The surface that the binder covers on the protein component of bacterial ribonuclease P includes a helix and several neighbouring strands. Aromatic and aliphatic side chains form a greasy patch there, bordered by lysines and arginines.

The target sequence is: MLKGGQDSLSKFTRTSRLKTKQEFQFVFAKPGKVAHKYLLALYRPNERSHARLGIIVGKHHIKTAVARNQLRRVIRESFRHHQEALKGLDIIVLVRSECTSLLRSLQGKKILRDDIGNLWQALIKCSRLS

The starting 78-residue minibinder is: MEYEFRPSKDKDGKIFLEVIEIDNGKVDYYTFLYEDGKLTHLKSSKPLDDDTLLIAEAAMNILVGAKLDLDFDYDNFQ

Here is the predicted structure of the unmutated complex.
Amino acid sequence: MLKGGQDSLSKFTRTSRLKTKQEFQFVFAKPGKVAHKYLLALYRPNERSHARLGIIVGKHHIKTAVARNQLRRVIRESFRHHQEALKGLDIIVLVRSECTSLLRSLQGKKILRDDIGNLWQALIKCSRLS
Amino acid sequence: MEYEFRPSKDKDGKIFLEVIEIDNGKVDYYTFLYEDGKLTHLKSSKPLDDDTLLIAEAAMNILVGAKLDLDFDYDNFQ
Repeated sequence: MLKGGQDSLSKFTRTSRLKTKQEFQFVFAKPGKVAHKYLLALYRPNERSHARLGIIVGKHHIKTAVARNQLRRVIRESFRHHQEALKGLDIIVLVRSECTSLLRSLQGKKILRDDIGNLWQALIKCSRLS
Repeated sequence: MEYEFRPSKDKDGKIFLEVIEIDNGKVDYYTFLYEDGKLTHLKSSKPLDDDTLLIAEAAMNILVGAKLDLDFDYDNFQ
């Protein structure tokens, strides 16, 4: 039922993230790629019933921890809303340098949110074509 | 498209990364030298773009433990 996800919220936070170097290495062993204007994603089918997300943000591009955490929150929030459609994939989102300017305004954050949504749709299409 | 990453070391101890790109059966490659904390593009079957460089840098960090200017967003359960 819909209420069965209350423990899943804590479980989603923990089990829906790629958390270890080995989990990132799994994706890098043989990833597919999709890309959009501000973000790109590497992905690999997993043998799980849910999607998992990792995020790579370069310190050179996004220089403050506050900005990097803000970016991660935006991406994770969007992922949560698309998680069912993405099930069966381990996904690493890599942040392009062009994202730096988007975090400075509410309009920029909307542009980022739209871009990440398009990224998820591209991932769904690529995984269905396999 | 898919990627394969092949880190290697030559007889002199120099560390290289070969990035193999496979797109509908077409294979392209990129060869990088890792030296002094930097990844230098040596050769490739097509022009290097910013995406491939970003991916190569991430691959070096994750697969080889090279210290580059990338942070990885992962949690240790220590």

All structures and outcomes here are computed, and no experiment supports them. Each mutant is compared with the parent sequence, meaning the best design so far. Changes are always in the binder, and the residues they are said to touch are the target's.

At the outset, the binder's helix lies across the target's Phe24, Phe28, Leu40 and Leu94. The binder's N-terminus hydrogen-bonds to the backbone of target Pro31 and Lys33, while its acidic C-terminal stretch pairs with the target strand running from Ile55 toward Lys59.

The first mutant carries Y3W, L70M and D75E. Binder Tyr3 rests against Pro31 and Lys33, Leu70 grazes Gly58, and Asp75 forms a salt bridge with Arg17. The modelled interface deteriorates. Met70 reaches His60 and Glu75 switches to Arg76, but binder residues 1 and 3 lose their backbone hydrogen bonds, and Asp51 its bridge to Lys33. The larger indole may disturb the N-terminal pairing.

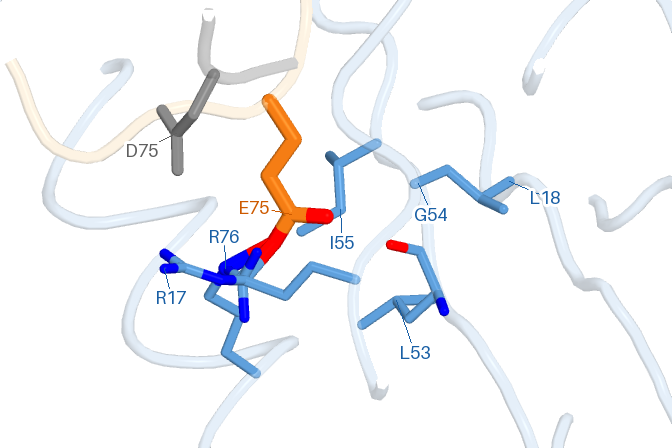
D75E near target Arg17 and Arg76, with the old binder overlaid on the new pose; the old side chain is gray, the new one orange and the target blue. In every panel, a dashed line is a polar contact in that particular model; a bond that most other predictions lack is treated as absent in the text.

Next come F5L, D51T, L63V and F77L. Binder Phe5 and Leu63 both touch Phe28, Asp51 bridges to Lys33 and Arg96, and Phe77 leans on Lys19. The set is predicted to be very harmful. The binder adopts a different pose, with Leu5 at Ile56 and Thr51 beside Lys21 and Gln25. Shrinking hydrophobic side chains while removing a charge probably leaves too little to favor the original placement.

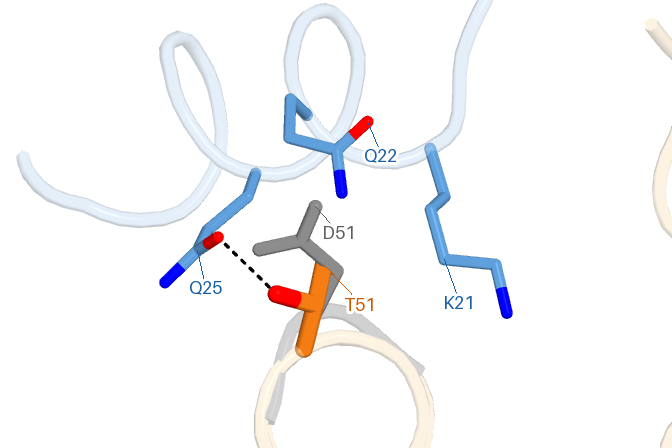
D51T with target Lys21, Gln22 and Gln25, the old binder overlaid on the new pose.

D69S, D73N, Y74F and F77I all fall in the C-terminal stretch. Binder Asp69 bonds to the Lys59 backbone, Asp73 to the Ile55 backbone and to Arg72 and Arg76, Tyr74 touches Phe24, and Phe77 touches Lys19. Here the modelled interface deteriorates. Phe74 keeps its partner, but Ser69 and Ile77 make no lasting contact, and neutral Asn73 retains only a hydrogen bond to Arg76. The cost may be spread along the stretch.

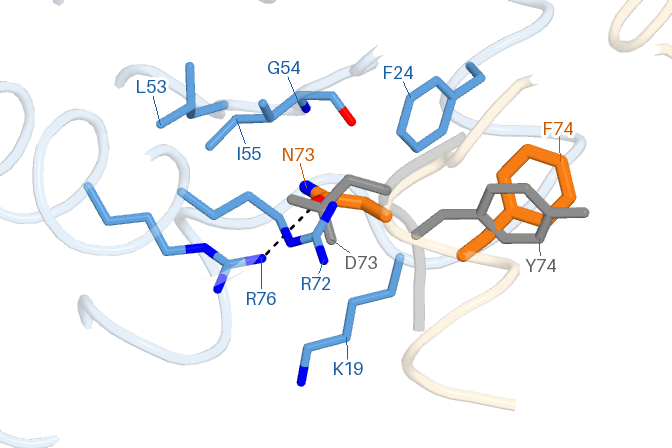
D73N and Y74F among target Phe24, Ile55, Arg72 and Arg76.

Another mutant combines Y3F, D71G and Y74H. Binder Tyr3 sits by Pro31 and Tyr74 by Phe24, while Asp71 pairs with the Val57 backbone and bridges to Arg68. These changes are predicted to be harmful. Phe3 preserves the tyrosine's contacts, which points suspicion elsewhere: Gly71 loses the salt bridge and bonds to Lys59 instead of Val57, and the more polar His74 leaves Phe24.

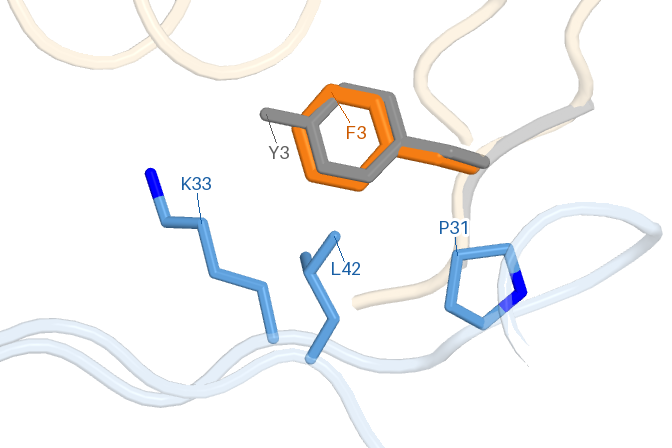
Y3F beside target Pro31, Lys33 and Leu42.

Consider D51R, A59L, L70R and Y74E. Binder Asp51 lies between Lys33 and Arg96, Ala59 against Phe28, Leu70 near Gly58 and Tyr74 against Phe24. The modelled interface deteriorates sharply. Arg51 puts positive charge next to Arg96, Arg70 and Glu74 find no partners, and the pose shifts, breaking the N-terminal backbone bonds. Repulsion and lost aromatic contact are both plausible causes.

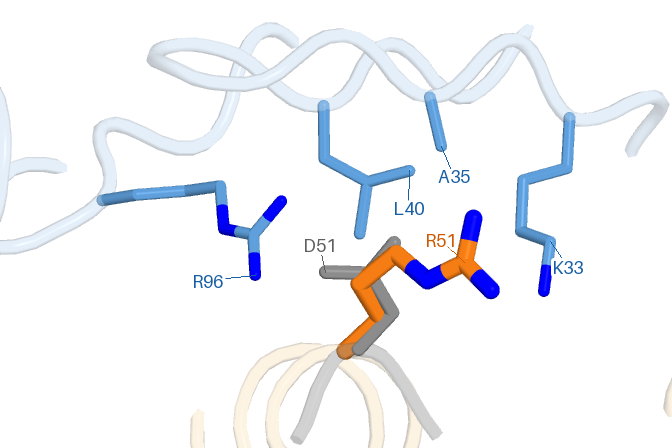
D51R among target Lys33, Ala35, Leu40 and Arg96.

M1D, E2Q, D51E and Y74N follow. Binder Met1 bonds to the Lys33 backbone, Glu2 skims residues 30 to 32, Asp51 has its salt bridges, and Tyr74 meets Phe24. The prediction is that this combination is harmful. Yet Asp1 adds a bridge to Lys33, and Glu51 keeps the aspartate's partners. Asn74 trades Phe24 for a bond to the Lys19 backbone, so losing the tyrosine is the likeliest explanation, even though binder Phe77 moves onto Phe24.

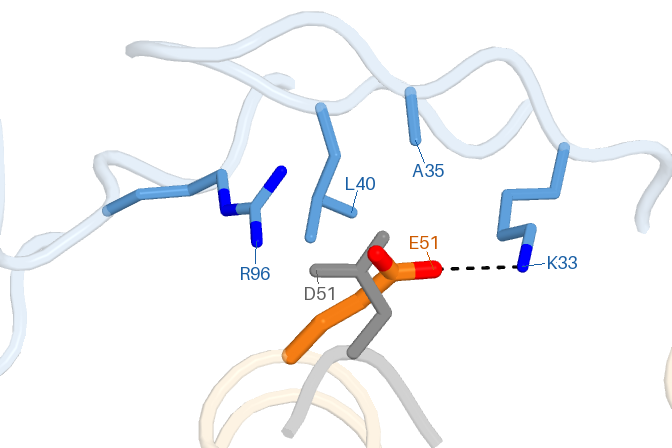
D51E with target Lys33, Leu40 and Arg96.

The next mutant has I62S, D71S, F72M and D73I. Binder Ile62 nestles among Phe24, Gln25 and Phe28, while Asp71, Phe72 and Asp73 run alongside the Ile55 to Val57 strand and its nearby arginines. A large deterioration of the modelled interface follows. Positions 71 to 73 all lose steady contact, and Ser62 no longer reaches Phe24. Removing both acids probably helps release the strand, while serine covers the greasy patch poorly.

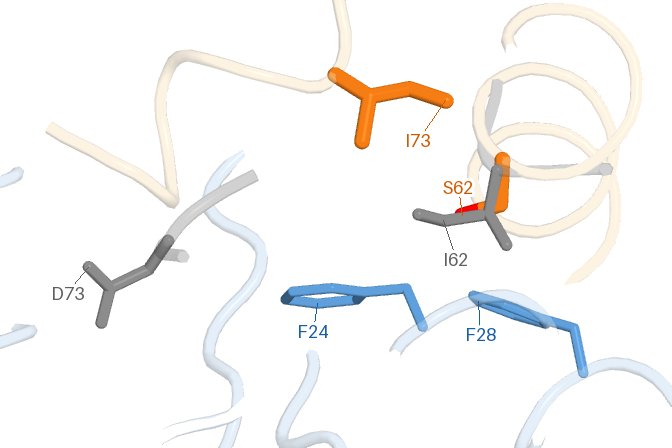
D73I and I62S with target Phe24 and Phe28, the old binder overlaid on the new pose.

Now take I62V, D69G, F72I and D75E. Binder Ile62 touches Phe24, Gln25 and Phe28, Asp69 the Lys59 backbone, Phe72 Ile56, and Asp75 Arg17. The modelled interface improves. Val62 and Gly69 keep the old contacts, Ile72 touches Phe24 as well as Ile56, and Glu75 bonds to the Lys19 backbone. Branched isoleucine suits a strand and may seat the tail better, though no change is isolated. All four enter the parent sequence.

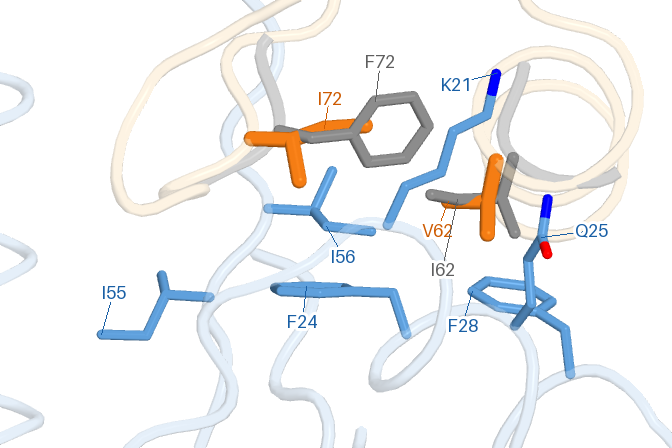
I62V and F72I around target Phe24, Gln25, Phe28 and Ile56.

On this background come M1Y, L54M, I72M and Y74E. Binder Met1 touches Lys33, Leu54 touches Leu94, Ile72 spans Phe24 and Ile56, and Tyr74 lies against Thr20, Lys21 and Phe24. The mutant is predicted to be strongly harmful. Tyr1, Met54 and Met72 keep or extend their contacts, but Glu74 only brushes Lys19, and binder Glu75 loses its backbone bond there. A carboxylate is probably a poor substitute for a ring, even near lysines.

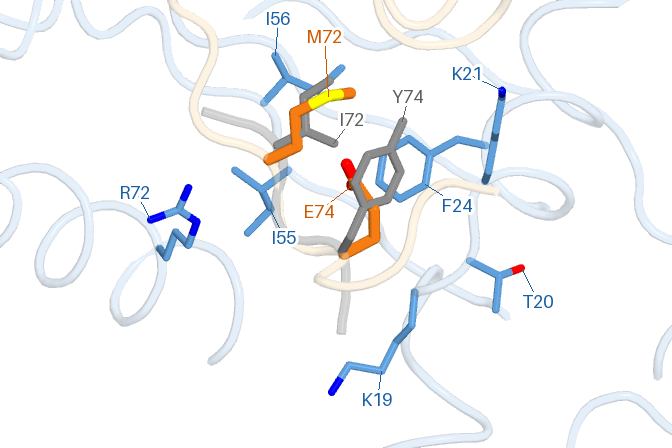
I72M and Y74E near target Lys19, Lys21, Phe24 and Ile56.

Y30F, N61Q and V64S alter binder residues with little or no target contact; only Asn61 grazes Lys21. Together they are predicted to be helpful. Afterwards Ser64 brushes Lys21, and the other two stay clear of the target. Binder Asp71 gains a hydrogen bond to Arg72 and Asp73 a bridge to Arg17, although Asp73 loses a bond to Ile55. The effect seems indirect, and the contacts do not settle its cause. This mutant becomes the parent sequence.

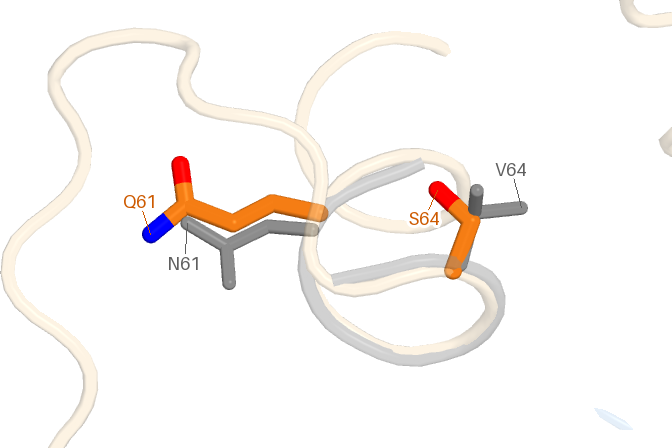
V64S and N61Q, with no target residue close enough to be drawn.

In the mutant with K43S, N76D and F77N, binder Lys43 and Phe77 start without steady partners, and Asn76 just reaches Lys19. The changes are predicted to be harmless, and the parent sequence stays. None of the replacements engages the target, which suggests that the tip of the tail contributes little in this design.

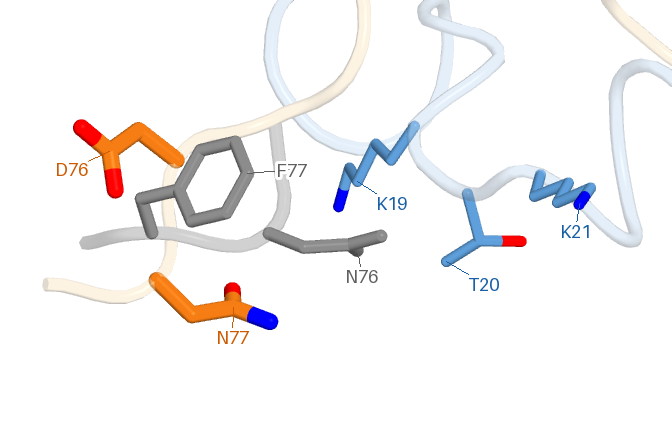
N76D and F77N near target Lys19, Thr20 and Lys21.

G37D, E57A, S64V and G69D come next. Binder Gly37 and Glu57 have no partners, Ser64 skims Lys21, and Gly69 bonds to the Lys59 backbone. The modelled interface holds level, so nothing is carried forward. Asp69 keeps that bond and adds one to His60. Since this mutant undoes two earlier changes, neither Ser64 nor Gly69 appears essential.

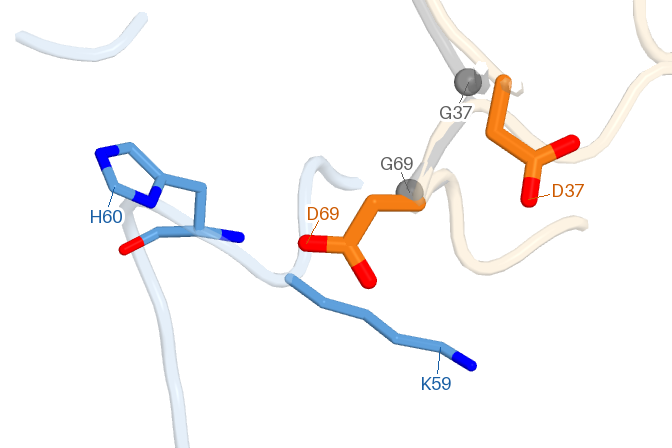
G69D and G37D, with target Lys59 and His60.

E4Q, D71A, D73F and E75D all alter acids. Binder Glu4 grazes Lys30, Asp71 bridges to Arg68 and Arg72, Asp73 to Arg17, Arg72 and Arg76, and Glu75 to Arg14 and Arg17. The modelled interface deteriorates. The backbone pairing survives and Phe73 lies against Val57, Arg68 and Arg72, but of these bridges only the one from position 75 to Arg17 remains. Added hydrophobic contact apparently cannot repay so much lost charge pairing.

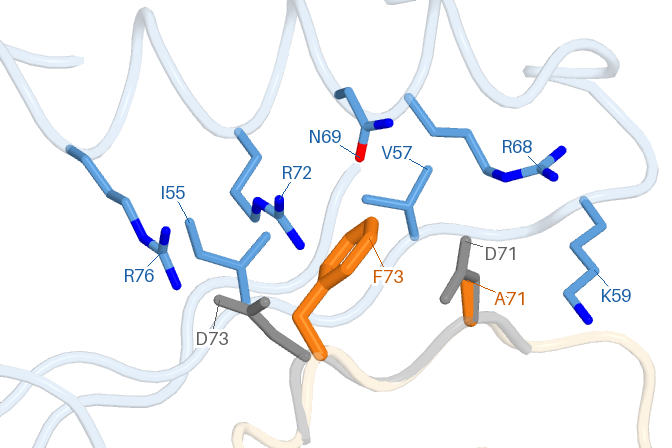
D73F and D71A with target Ile55, Val57, Arg68, Arg72 and Arg76.

With K11E, L54Y and N76D, the binder replaces Lys11, which has no partner, Leu54, which touches Leu94, and Asn76, which grazes Lys19. This set is predicted to be harmless and is not kept. Tyr54 retains Leu94, reaches Val95 and hydrogen-bonds to its backbone. There seems to be room for a ring here, without a clear reward.

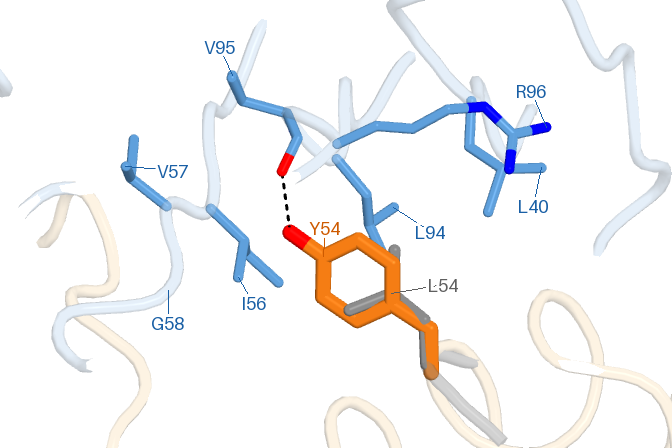
L54Y beside target Leu94, Val95 and Arg96.

Another combination is M1I, A58L, D71Y and E75D. Binder Met1 bonds to Lys33, Ala58 sits against Phe28 and Leu94, Asp71 holds Val57, Arg68 and Arg72, and Glu75 holds Arg14, Arg17 and Lys19. The modelled interface deteriorates badly. Tyr71 touches only Lys59, and Asp75 only Arg72. Losing the acid at 71 probably loosens the strand, and Leu58, which now reaches Ile56, may also crowd it.

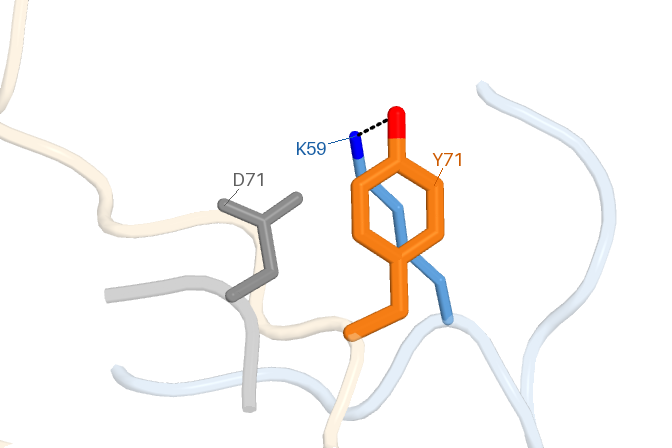
D71Y with target Lys59, the old binder overlaid on the new pose.

E2H, D51W and D73N replace binder Glu2, which skims Lys30, Asp51, which meets Leu40 and Arg96, and Asp73, which holds Ile55 and the arginine cluster. The outcome is predicted to be harmless, leaving the parent sequence in place. Asn73 gives up its salt bridges, but Trp51 spreads over Lys33, Ala35, Leu40 and Arg96, and binder Asp50 takes over the Arg96 bridge. Gains at one end may offset losses at the other.

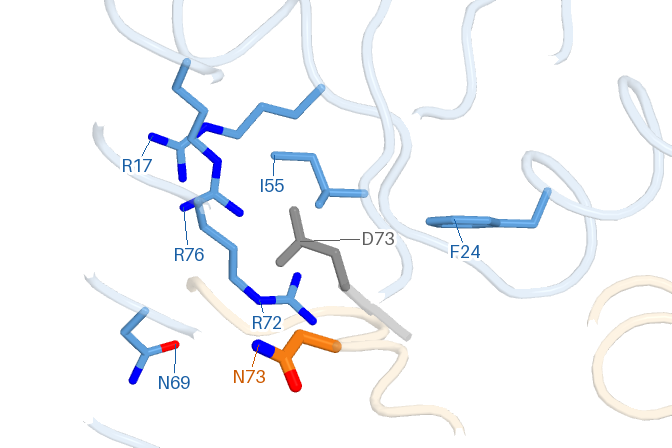
D73N near target Arg17, Ile55, Arg72 and Arg76.

D73N appears again, with G65Y and E75L. Binder Gly65 grazes Lys21, while Asp73 and Glu75 share Arg17 and each reach other arginines. This mutant is predicted to be severely harmful. Tyr65 and Asn73 have no steady partners, the pose shifts, and the backbone bonds to Val57 and Lys59 break. Removing both acids may be too much, though replacing a loop glycine could also distort the binder.

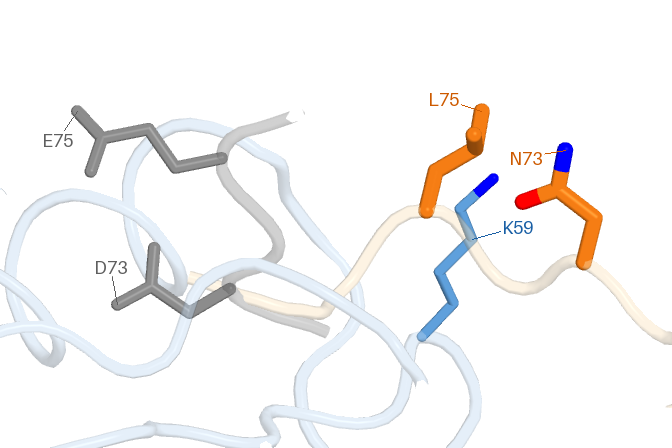
D73N and E75L with target Lys59, the old binder overlaid on the new pose.

Then come M1Q, E2M, L54I and E75Y. Binder Met1 bonds to Lys33, Glu2 skims residues 30 to 32, Leu54 touches Leu94, and Glu75 engages Arg14, Arg17 and Lys19. The modelled interface is essentially unchanged, and the parent sequence is retained. Tyr75 loses the salt bridges but lies against Arg14 and keeps the Lys19 backbone bond, while Met2 and Ile54 add contact. The charge at 75 looks dispensable in this setting, with binder Asp71 and Asp73 present.

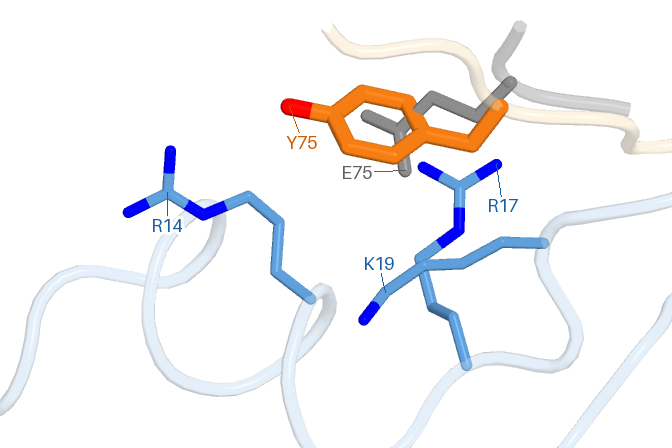
E75Y with target Arg14, Arg17 and Lys19.

E4L, D51L and A59P replace binder Glu4 near Lys30, Asp51 at Leu40 and Arg96, and Ala59 against Phe28. The modelled interface deteriorates greatly. Leu51 keeps its neighbours without the salt bridge, and Pro59 still touches Phe28, but binder Val62 loses its hydrogen bond to Gln25 and Leu63 leaves Phe28. Proline cannot donate a backbone hydrogen bond, so it probably distorts the helix.

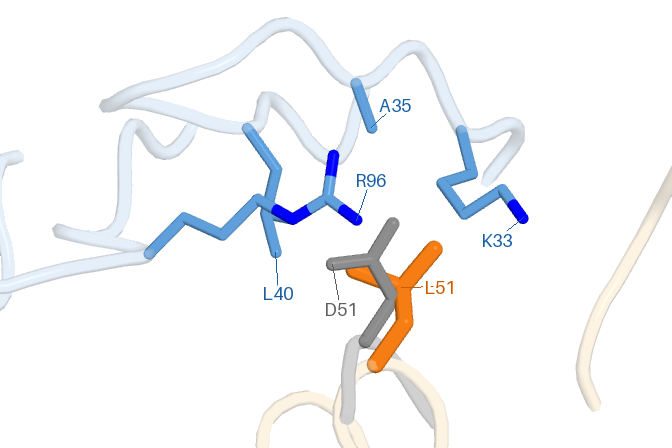
D51L among target Lys33, Leu40 and Arg96.

The best design overall carries Y30F, N61Q, I62V, V64S, D69G, F72I and D75E. Its interface is confidently predicted and improves on that of the starting design.

Its sequence is: MEYEFRPSKDKDGKIFLEVIEIDNGKVDYFTFLYEDGKLTHLKSSKPLDDDTLLIAEAAMQVLSGAKLGLDIDYENFQ

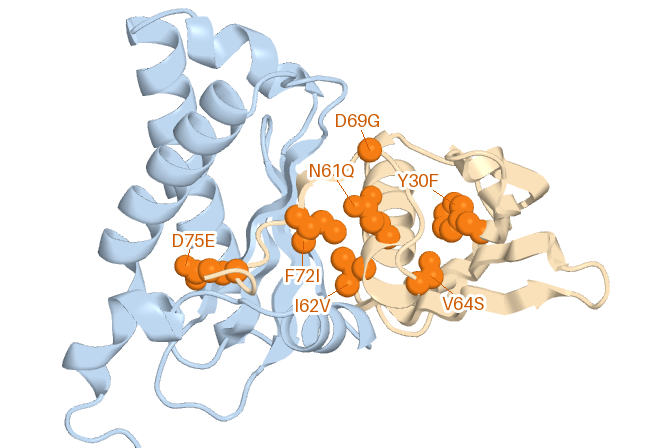
The final complex, with the target pale blue, the binder pale orange and the side chains that differ from the start as orange spheres.

The predictions favor a binder that covers the target's hydrophobic patch with an unbroken helix. That means small residues at binder positions 58 and 59 against Phe28, and aliphatic ones at 55, 62 and 63 against Leu40, Leu42, Phe24 and Phe28, with binder Phe5 completing the cover. Beside the helix, they favor backbone pairing with the target's Ile55 to Lys59 stretch, with alternating side chains: acids at binder 71 and 73 toward the arginines, isoleucine at 72 toward Ile56 and Phe24, and tyrosine at 74 against Phe24. Binder Glu75 extends the pairing to Lys19, and the N-terminus secures the opposite edge at Pro31 and Lys33.

Every mutant that replaces binder Asp71 or Tyr74 fares worse, although always alongside other changes. Binder positions 54, 69, 76 and 77 are more forgiving, and position 51 can take aspartate or, in one combination, tryptophan. The predictions argue against stripping several acids from the tail, placing positive charge beside target Arg96, putting small polar or charged residues against target Phe24, and inserting proline into the binding helix.